Student: The target is the bacterial copper chaperone PCu(A)C. Its site is a methionine-rich group of strands bordered by loops.

Target sequence: MKRLLIPATLLTLVACNQPPTPEVPAVVTTTDALCRPTPNGRAMTGCYLTLTASRDDRLVSVSSPVAGEGQIHEMKVANGMMSMAELPDGLPLPAGEAVALQPGGNHIMLMALKQPLAEGEMVSLTLTFEHAPPMGVRAVVGQPPAAGARPAG

Starting minibinder, 80 residues: QSVQWYIDKLDFLAENFTAFIERFFSDEESIERKKRALREIHRQVRGKLEERKRLGLNDEKELEELIKLFERQFFNILQQ

Here is the predicted structure of the unmutated complex.
């Protein structure tokens, strides 16, 4: 009876670690930063952006001088309810993968707003990561694009 | 948390729930029907919060239960 050899033992040569590239800094880039306006003086709003990390990372916290608090939220189904729930450990950013924060999905919530947010204004956000240095982001205040749905026509 | 904080949270939830309907469904009649139902439950719960604000009634457990009622009613809309 013929038995085929299993080549699984050859994978150890592929795991020969090349020395780490000495200059792969932990960096996060952002695009499309936007916060929703609050024309009626509502003290909370959503902010949205897309993040891409150079290395596996995590968005740990967010703040803004216009708000008393910022939180990172998910949409969650539990116990026959849909809610917005804070991500207590922040948002994972797999290396090289664009991670979107968007209406009806994962998002930033700014709370205890110190002023109304009017369309066309700019909001400063400070993002803090597990590995990358903290960064400042300027978000325009405006209506987000449609939440991933394609319009008919 | 004040009653106004819960009114603000309700309105923010309604915005996100509207966006969720638009992301998850593709049939325009179904989307519009669900959005109409959402606007109606939003109005009803908002009215209850506004009345509590007017009366100075700020029991946080009762206010949280109104938010949960909205969240349950939205989940029921999604099942339709």
């Amino acid at each position: 009876m013929k038995r085929l050899l299993i080549p699984a033992t050859l994978l150890t040569l592929v795991a020969c670690n090349q020395p780490p590239t000495p200059e792969v800094p932990a960096v996060v880039t952002t695009t499309d930063a936007l916060c929703r306006p609050t024309p009626n003086g509502r003290a909370m709003t959503g902010c949205y952006l897309t993040l891409t990390a150079s290395r596996d990372d995590r968005l740990v916290s967010v703040s803004s001088p216009v708000a008393g608090e910022g939180q990172i939220h998910e949409m969650k189904v539990a116990n026959g309810m849909m809610s917005m729930a804070e991500l207590p450990d922040g948002l994972p950013l797999p290396a090289g993968e664009a991670v979107a924060l968007q209406p009806g999905g994962n998002h930033i919530m700014l709370m205890a707003l110190k002023q109304p947010l009017a369309e066309g204004e700019m909001v400063s956000l400070t993002l803090t990561f597990e590995h990358a240095p903290p960064m400042g982001v300027r978000a325009v205040v405006g209506q987000p694009p449609a939440a991933g749905a394609r319009p008919a026509g | 948390q004040s009653v106004q904080w819960y009114i603000d949270k309700l309105d923010f939830l309604a915005e996100n729930f509207t966006a969720f309907i638009e992301r998850f469904f593709s049939d325009e009649e179904s989307i519009e029907r669900k959005k109409r139902a959402l606007r109606e439950i939003h109005r009803q719960v908002r009215g209850k919060l506004e009345e509590r604000k007017r009366l100075g009634l700020n029991d946080e457990k009762e206010l949280e239960e109104l938010i949960k009622l909205f969240e349950r009613q939205f989940f029921n809309i999604l099942q339709q």

How is each candidate judged?

Tutor: Against the template, the best design so far. Every structure and binding outcome here comes from computational prediction, not measurement. Mutations are always in the binder, and the partners a binder residue touches belong to the target.

Student: R23, in the binder's first helix, rests against the target's Q102 and A147. Should I expect R23->T to leave binding intact, or change it?

Tutor: Expect it to stay intact. Threonine only grazes Q102 and P103, so the long arginine seems dispensable.

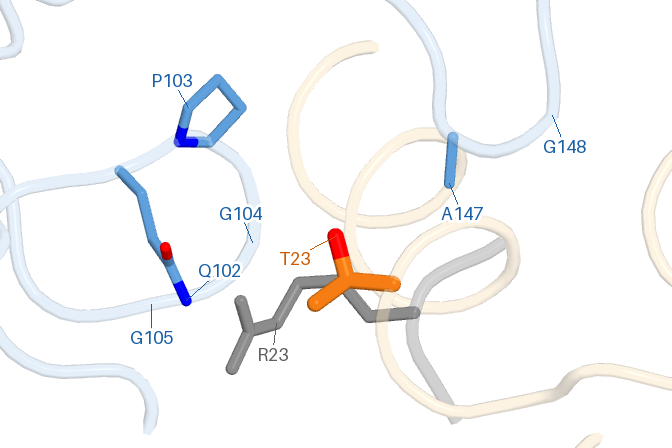
R23->T near target Q102, P103 and A147, with the old side chain gray, the new one orange and target residues blue. The close-ups each come from a single predicted structure, whose polar contacts are dashed; a bond that most other predictions lack is treated as absent in the text.

Student: E71, in the third helix, touches M81, M82 and S83 and shares a backbone hydrogen bond with M82. Does E71->Q weaken or strengthen the association?

Tutor: It is predicted to strengthen it, so Q71 enters the template. Glutamine keeps the same contacts, and shedding a charge beside methionines may help. Binder E28 also gains a salt bridge to R150.

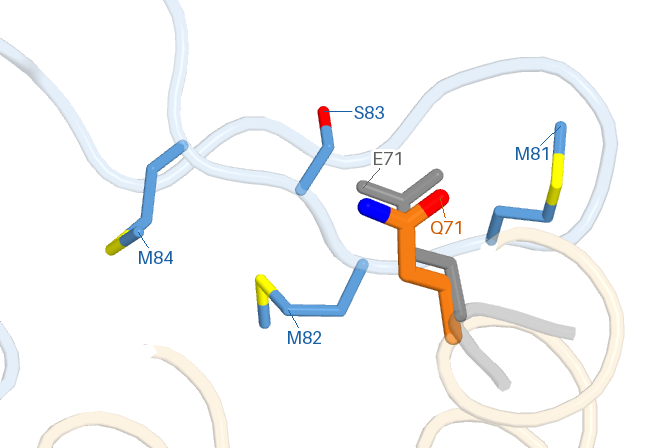
E71->Q beside target M81, M82 and S83.

Student: F20, in the first helix, lies against M82 and G104. Does binding get worse or better with F20->W?

Tutor: Most likely neither, by the prediction. Tryptophan also reaches M75, with no evident benefit.

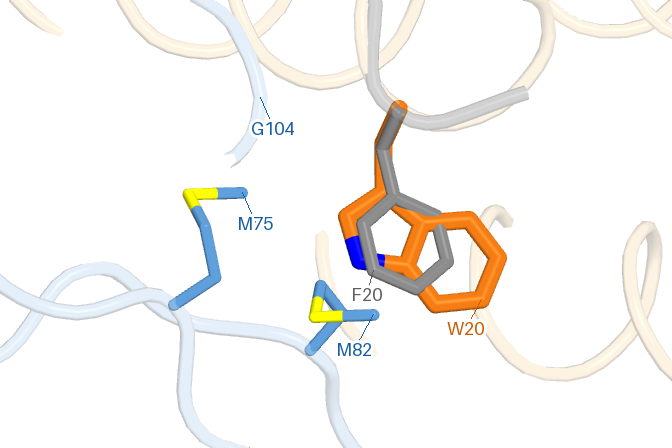
F20->W with target M75, M82 and G104.

Student: Neighboring A19 touches P103 in a target loop. Should I expect A19->D to change binding?

Tutor: No, predicted binding holds. Aspartate keeps P103 and forms a salt bridge with R36, while binder N16 loses its hydrogen bond to the G104 backbone. The two effects may cancel.

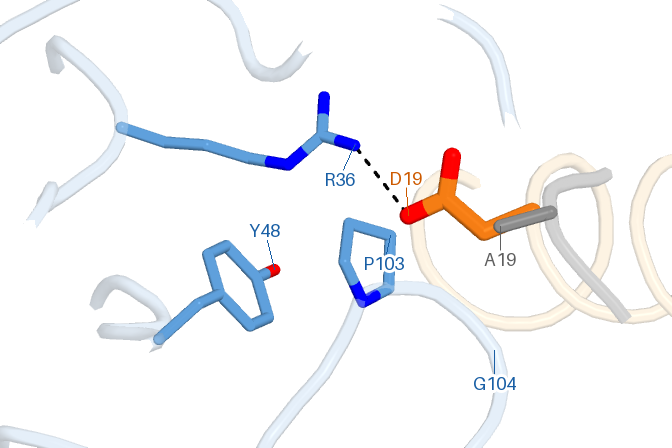
A19->D near target R36, P103 and G104.

Student: F74, in the third helix, leans on M82. Does F74->M weaken or strengthen the association?

Tutor: Neither, as modelled. Methionine is a flexible nonpolar substitute and still meets M82. Binder E28 loses its bridge to R150, suggesting that pair matters little.

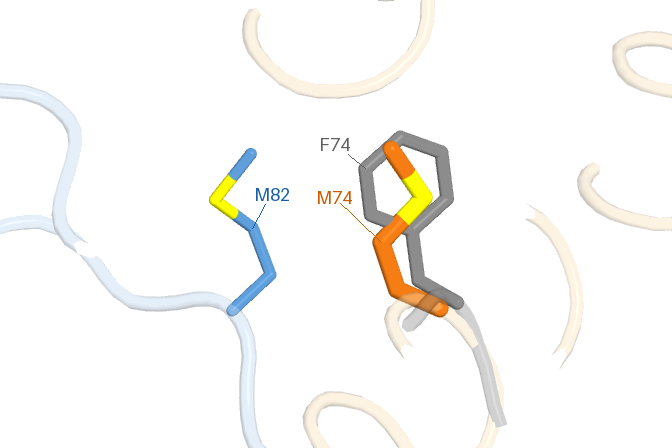
F74->M against target M82.

Student: At that same contact with M82, does binding get worse or better with F74->W?

Tutor: Far worse, the prediction says. Tryptophan touches M82, as binder L78 now does, but Q71 loses its backbone hydrogen bond to that residue. The binder's links from N16 to G104 and from E28 to R150 also go. The bulkier ring probably pushes the binder out of position.

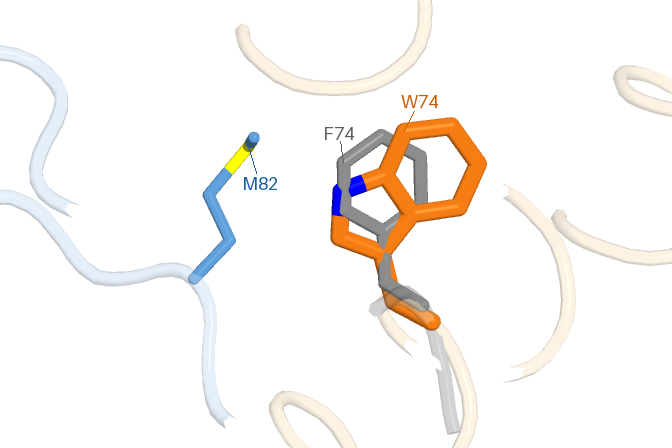
F74->W against target M82.

Student: Next along, F75 covers V77, G80 and M81. Should I expect F75->Y to preserve binding or change it?

Tutor: Expect it preserved. Tyrosine covers the same residues, and its hydroxyl apparently adds little.

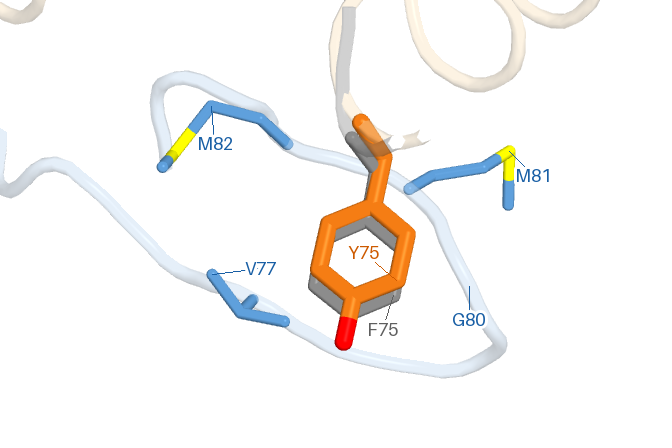
F75->Y with target V77, G80 and M81.

Student: K68, also in the third helix, lies along M81. Does K68->M weaken or strengthen the association?

Tutor: It does neither in the model, although binder E28 again loses R150. Methionine keeps the M81 contact, which lysine's carbon chain probably serves equally well.

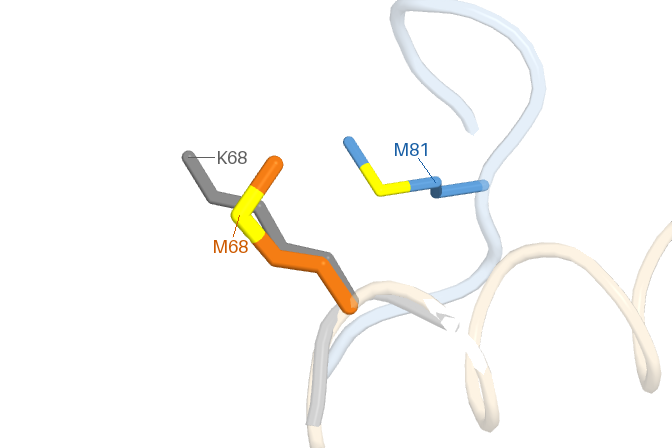
K68->M beside target M81.

Student: K9, in the first helix, touches M44. Is binding worse or better with K9->Y?

Tutor: Better, by the prediction, and Y9 joins Q71 in the template. Tyrosine spans M44, M84 and M109, and aromatic rings pair well with methionine, which likely explains the gain. Binder E22 also settles against A147.

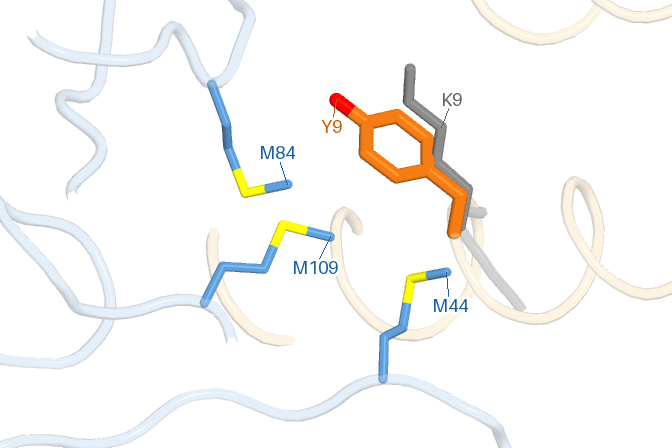
K9->Y among target M44, M84 and M109.

Student: That first-helix E22 also hydrogen-bonds to the A147 backbone. Should I expect E22->F to alter binding?

Tutor: No real change is predicted. Phenylalanine touches A147 without the hydrogen bond, and binder R23 loses its contact there. This loop seems undemanding.

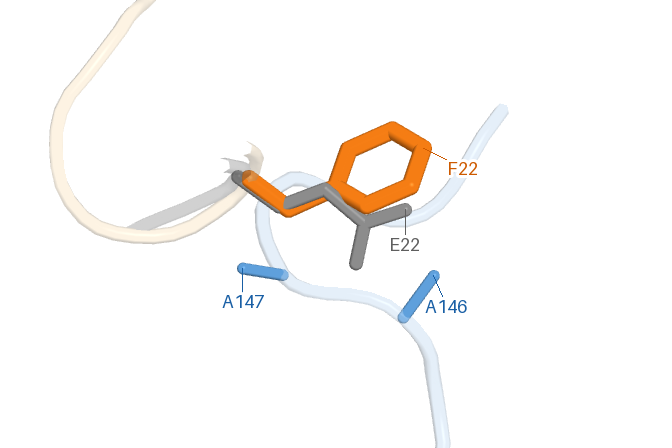
E22->F near target A146 and A147.

Student: E15, in the first helix, rests on R36 and forms salt bridges with R36 and R42. Does E15->N weaken or strengthen the association?

Tutor: It weakens the computed association. Asparagine still touches R36 but loses both bridges, and a new one from binder D11 to R42 apparently cannot compensate. A short, neutral side chain may be unable to engage both arginines.

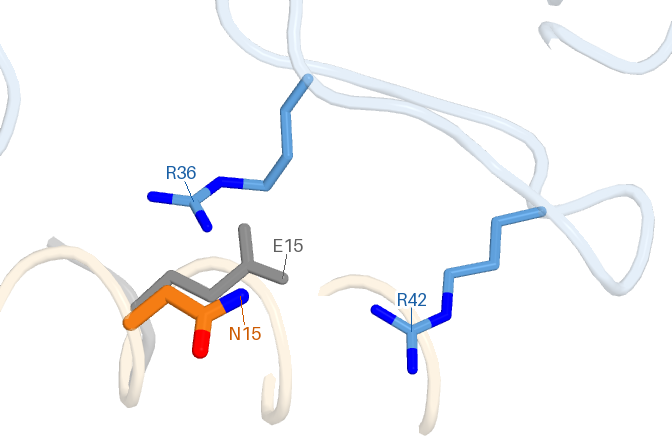
E15->N with target R36 and R42.

Student: Returning to E22 and its hold on A147, does binding get worse or better with E22->V?

Tutor: Most likely neither, as modelled. Valine touches A147 and G148, and binder F12 picks up R42. Again the hydrogen bond looks optional.

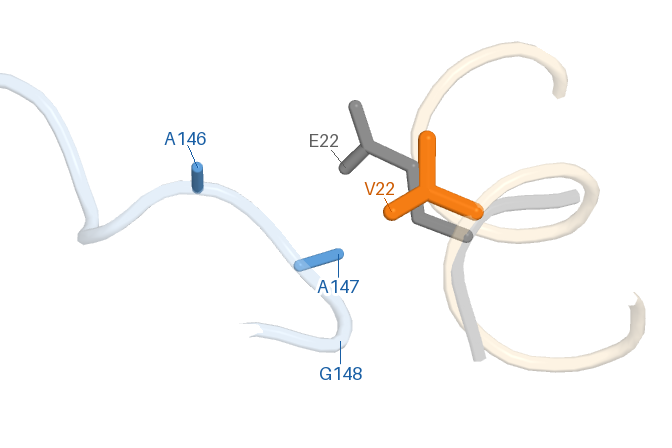
E22->V near target A146, A147 and G148.

Student: N16, in the first helix, contacts M75 and M84 and hydrogen-bonds to the G104 backbone. Should I expect N16->R to leave binding intact, or change it?

Tutor: Expect a change for the worse. Arginine keeps both methionines, reaches H107 and hydrogen-bonds to Y48, but it loses the G104 bond and brings positive charge close to R36. Repulsion is a likely cause.

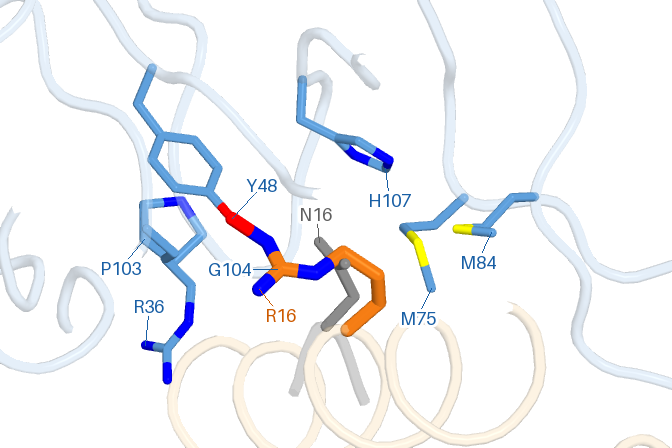
N16->R among target R36, Y48, M75, M84 and H107.

Student: Starting from those same asparagine contacts, does N16->E weaken or strengthen the association?

Tutor: It strengthens the predicted association, so the template now carries E16 with Y9 and Q71. Glutamate forms a salt bridge with R36, hydrogen-bonds to Y48 and the G104 backbone, and sits against Y48, M84 and H107. Binder E22 and L78 gain contacts with A146 and M82, respectively. Since arginine also reaches Y48 and H107, the negative charge and retained G104 bond probably make the difference.

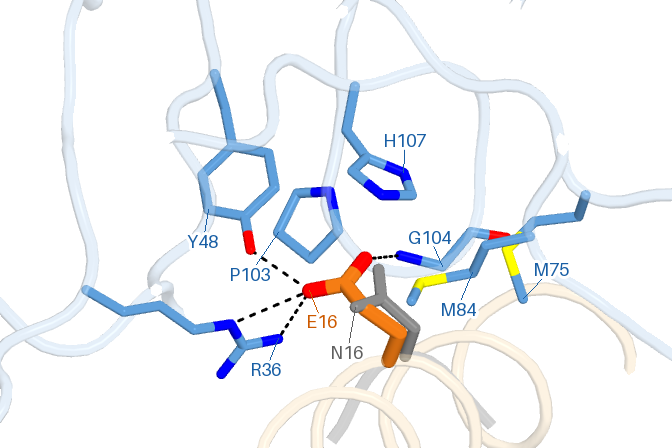
N16->E among target R36, Y48, M84, G104 and H107.

Student: F12, in the first helix, touches R42, M44, T45, G46, M84, H107 and M109. Does binding get worse or better with F12->S?

Tutor: Neither, according to the prediction. Serine keeps only M109, which binder Y9 loses. Binder D11 gains contact and a backbone hydrogen bond with R42, and E16 reaches M75, but the contacts don't really explain why losing the ring is tolerated.

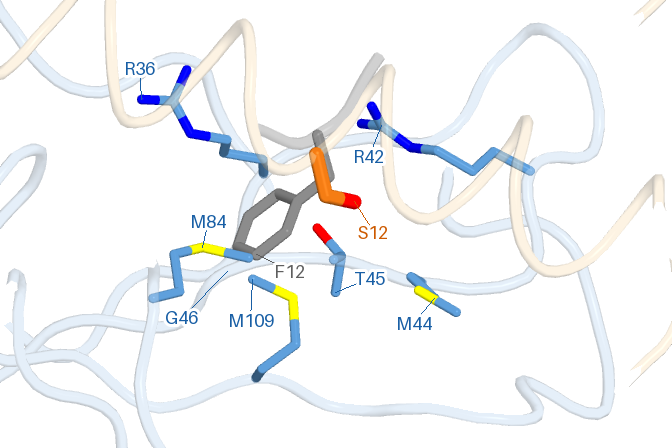
F12->S near target R42, M44, M84 and M109.

Student: Back at F74, on M82, should I expect F74->V to leave binding intact?

Tutor: Yes, in the model. Valine still meets M82, while binder E16 and F20 gain M75 and binder F17 gains S83. This position seems to accept a smaller side chain more readily than a larger one.

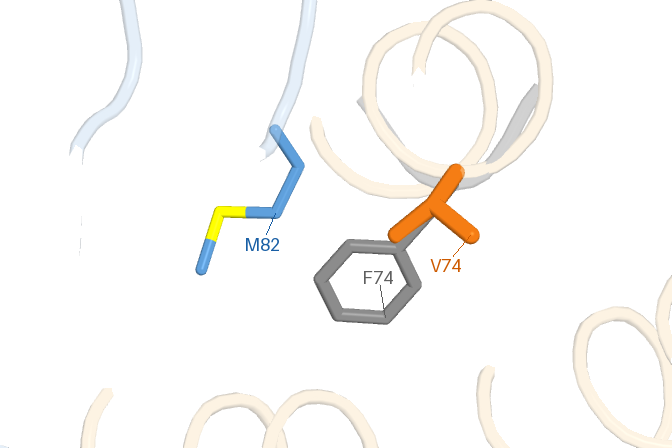
F74->V against target M82.

Student: E15 still bridges R36 and R42, and also has a backbone hydrogen bond with R36. Does E15->M weaken or strengthen the association?

Tutor: It is predicted to do neither. Methionine gives up those bonds but lies against both arginines, while binder F12 loses H107. Its length may supply what asparagine lacks. However, E16 now pairs with R36, so the two candidates start from different templates.

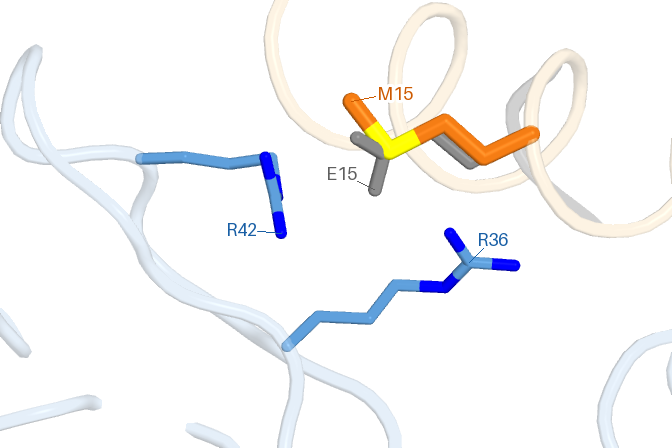
E15->M with target R36 and R42.

Student: Which design comes out best overall?

Tutor: The one carrying K9->Y/N16->E/E71->Q. It is predicted to bind far better than the start, with a confidently modelled interface.

Final sequence: QSVQWYIDYLDFLAEEFTAFIERFFSDEESIERKKRALREIHRQVRGKLEERKRLGLNDEKELEELIKLFQRQFFNILQQ

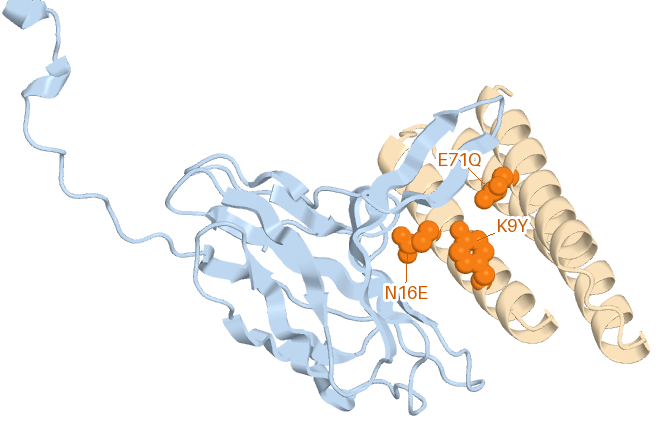
The final complex, with the target pale blue, the binder pale orange and the side chains that differ from the start as orange spheres.

Student: What does this target want from a binder?

Tutor: The predictions favor nonpolar cover for its methionines and negative charge near its arginines. On the binder's first helix, that means tyrosine at 9 across M44, M84 and M109, and glutamate at 16 facing R36 and Y48. Position 15 suits a side chain long enough to reach both R36 and R42. On the third helix, they favor neutral glutamine at 71, with its backbone bonded to M82, and phenylalanine, methionine or valine at 74.

Binder positions 12, 19, 20, 22, 23, 68 and 75 accept the mutations tried without predicted gain, so extra contact alone is a poor guide. The predictions argue against arginine at 16, short asparagine at 15 and, above all, bulky tryptophan at 74.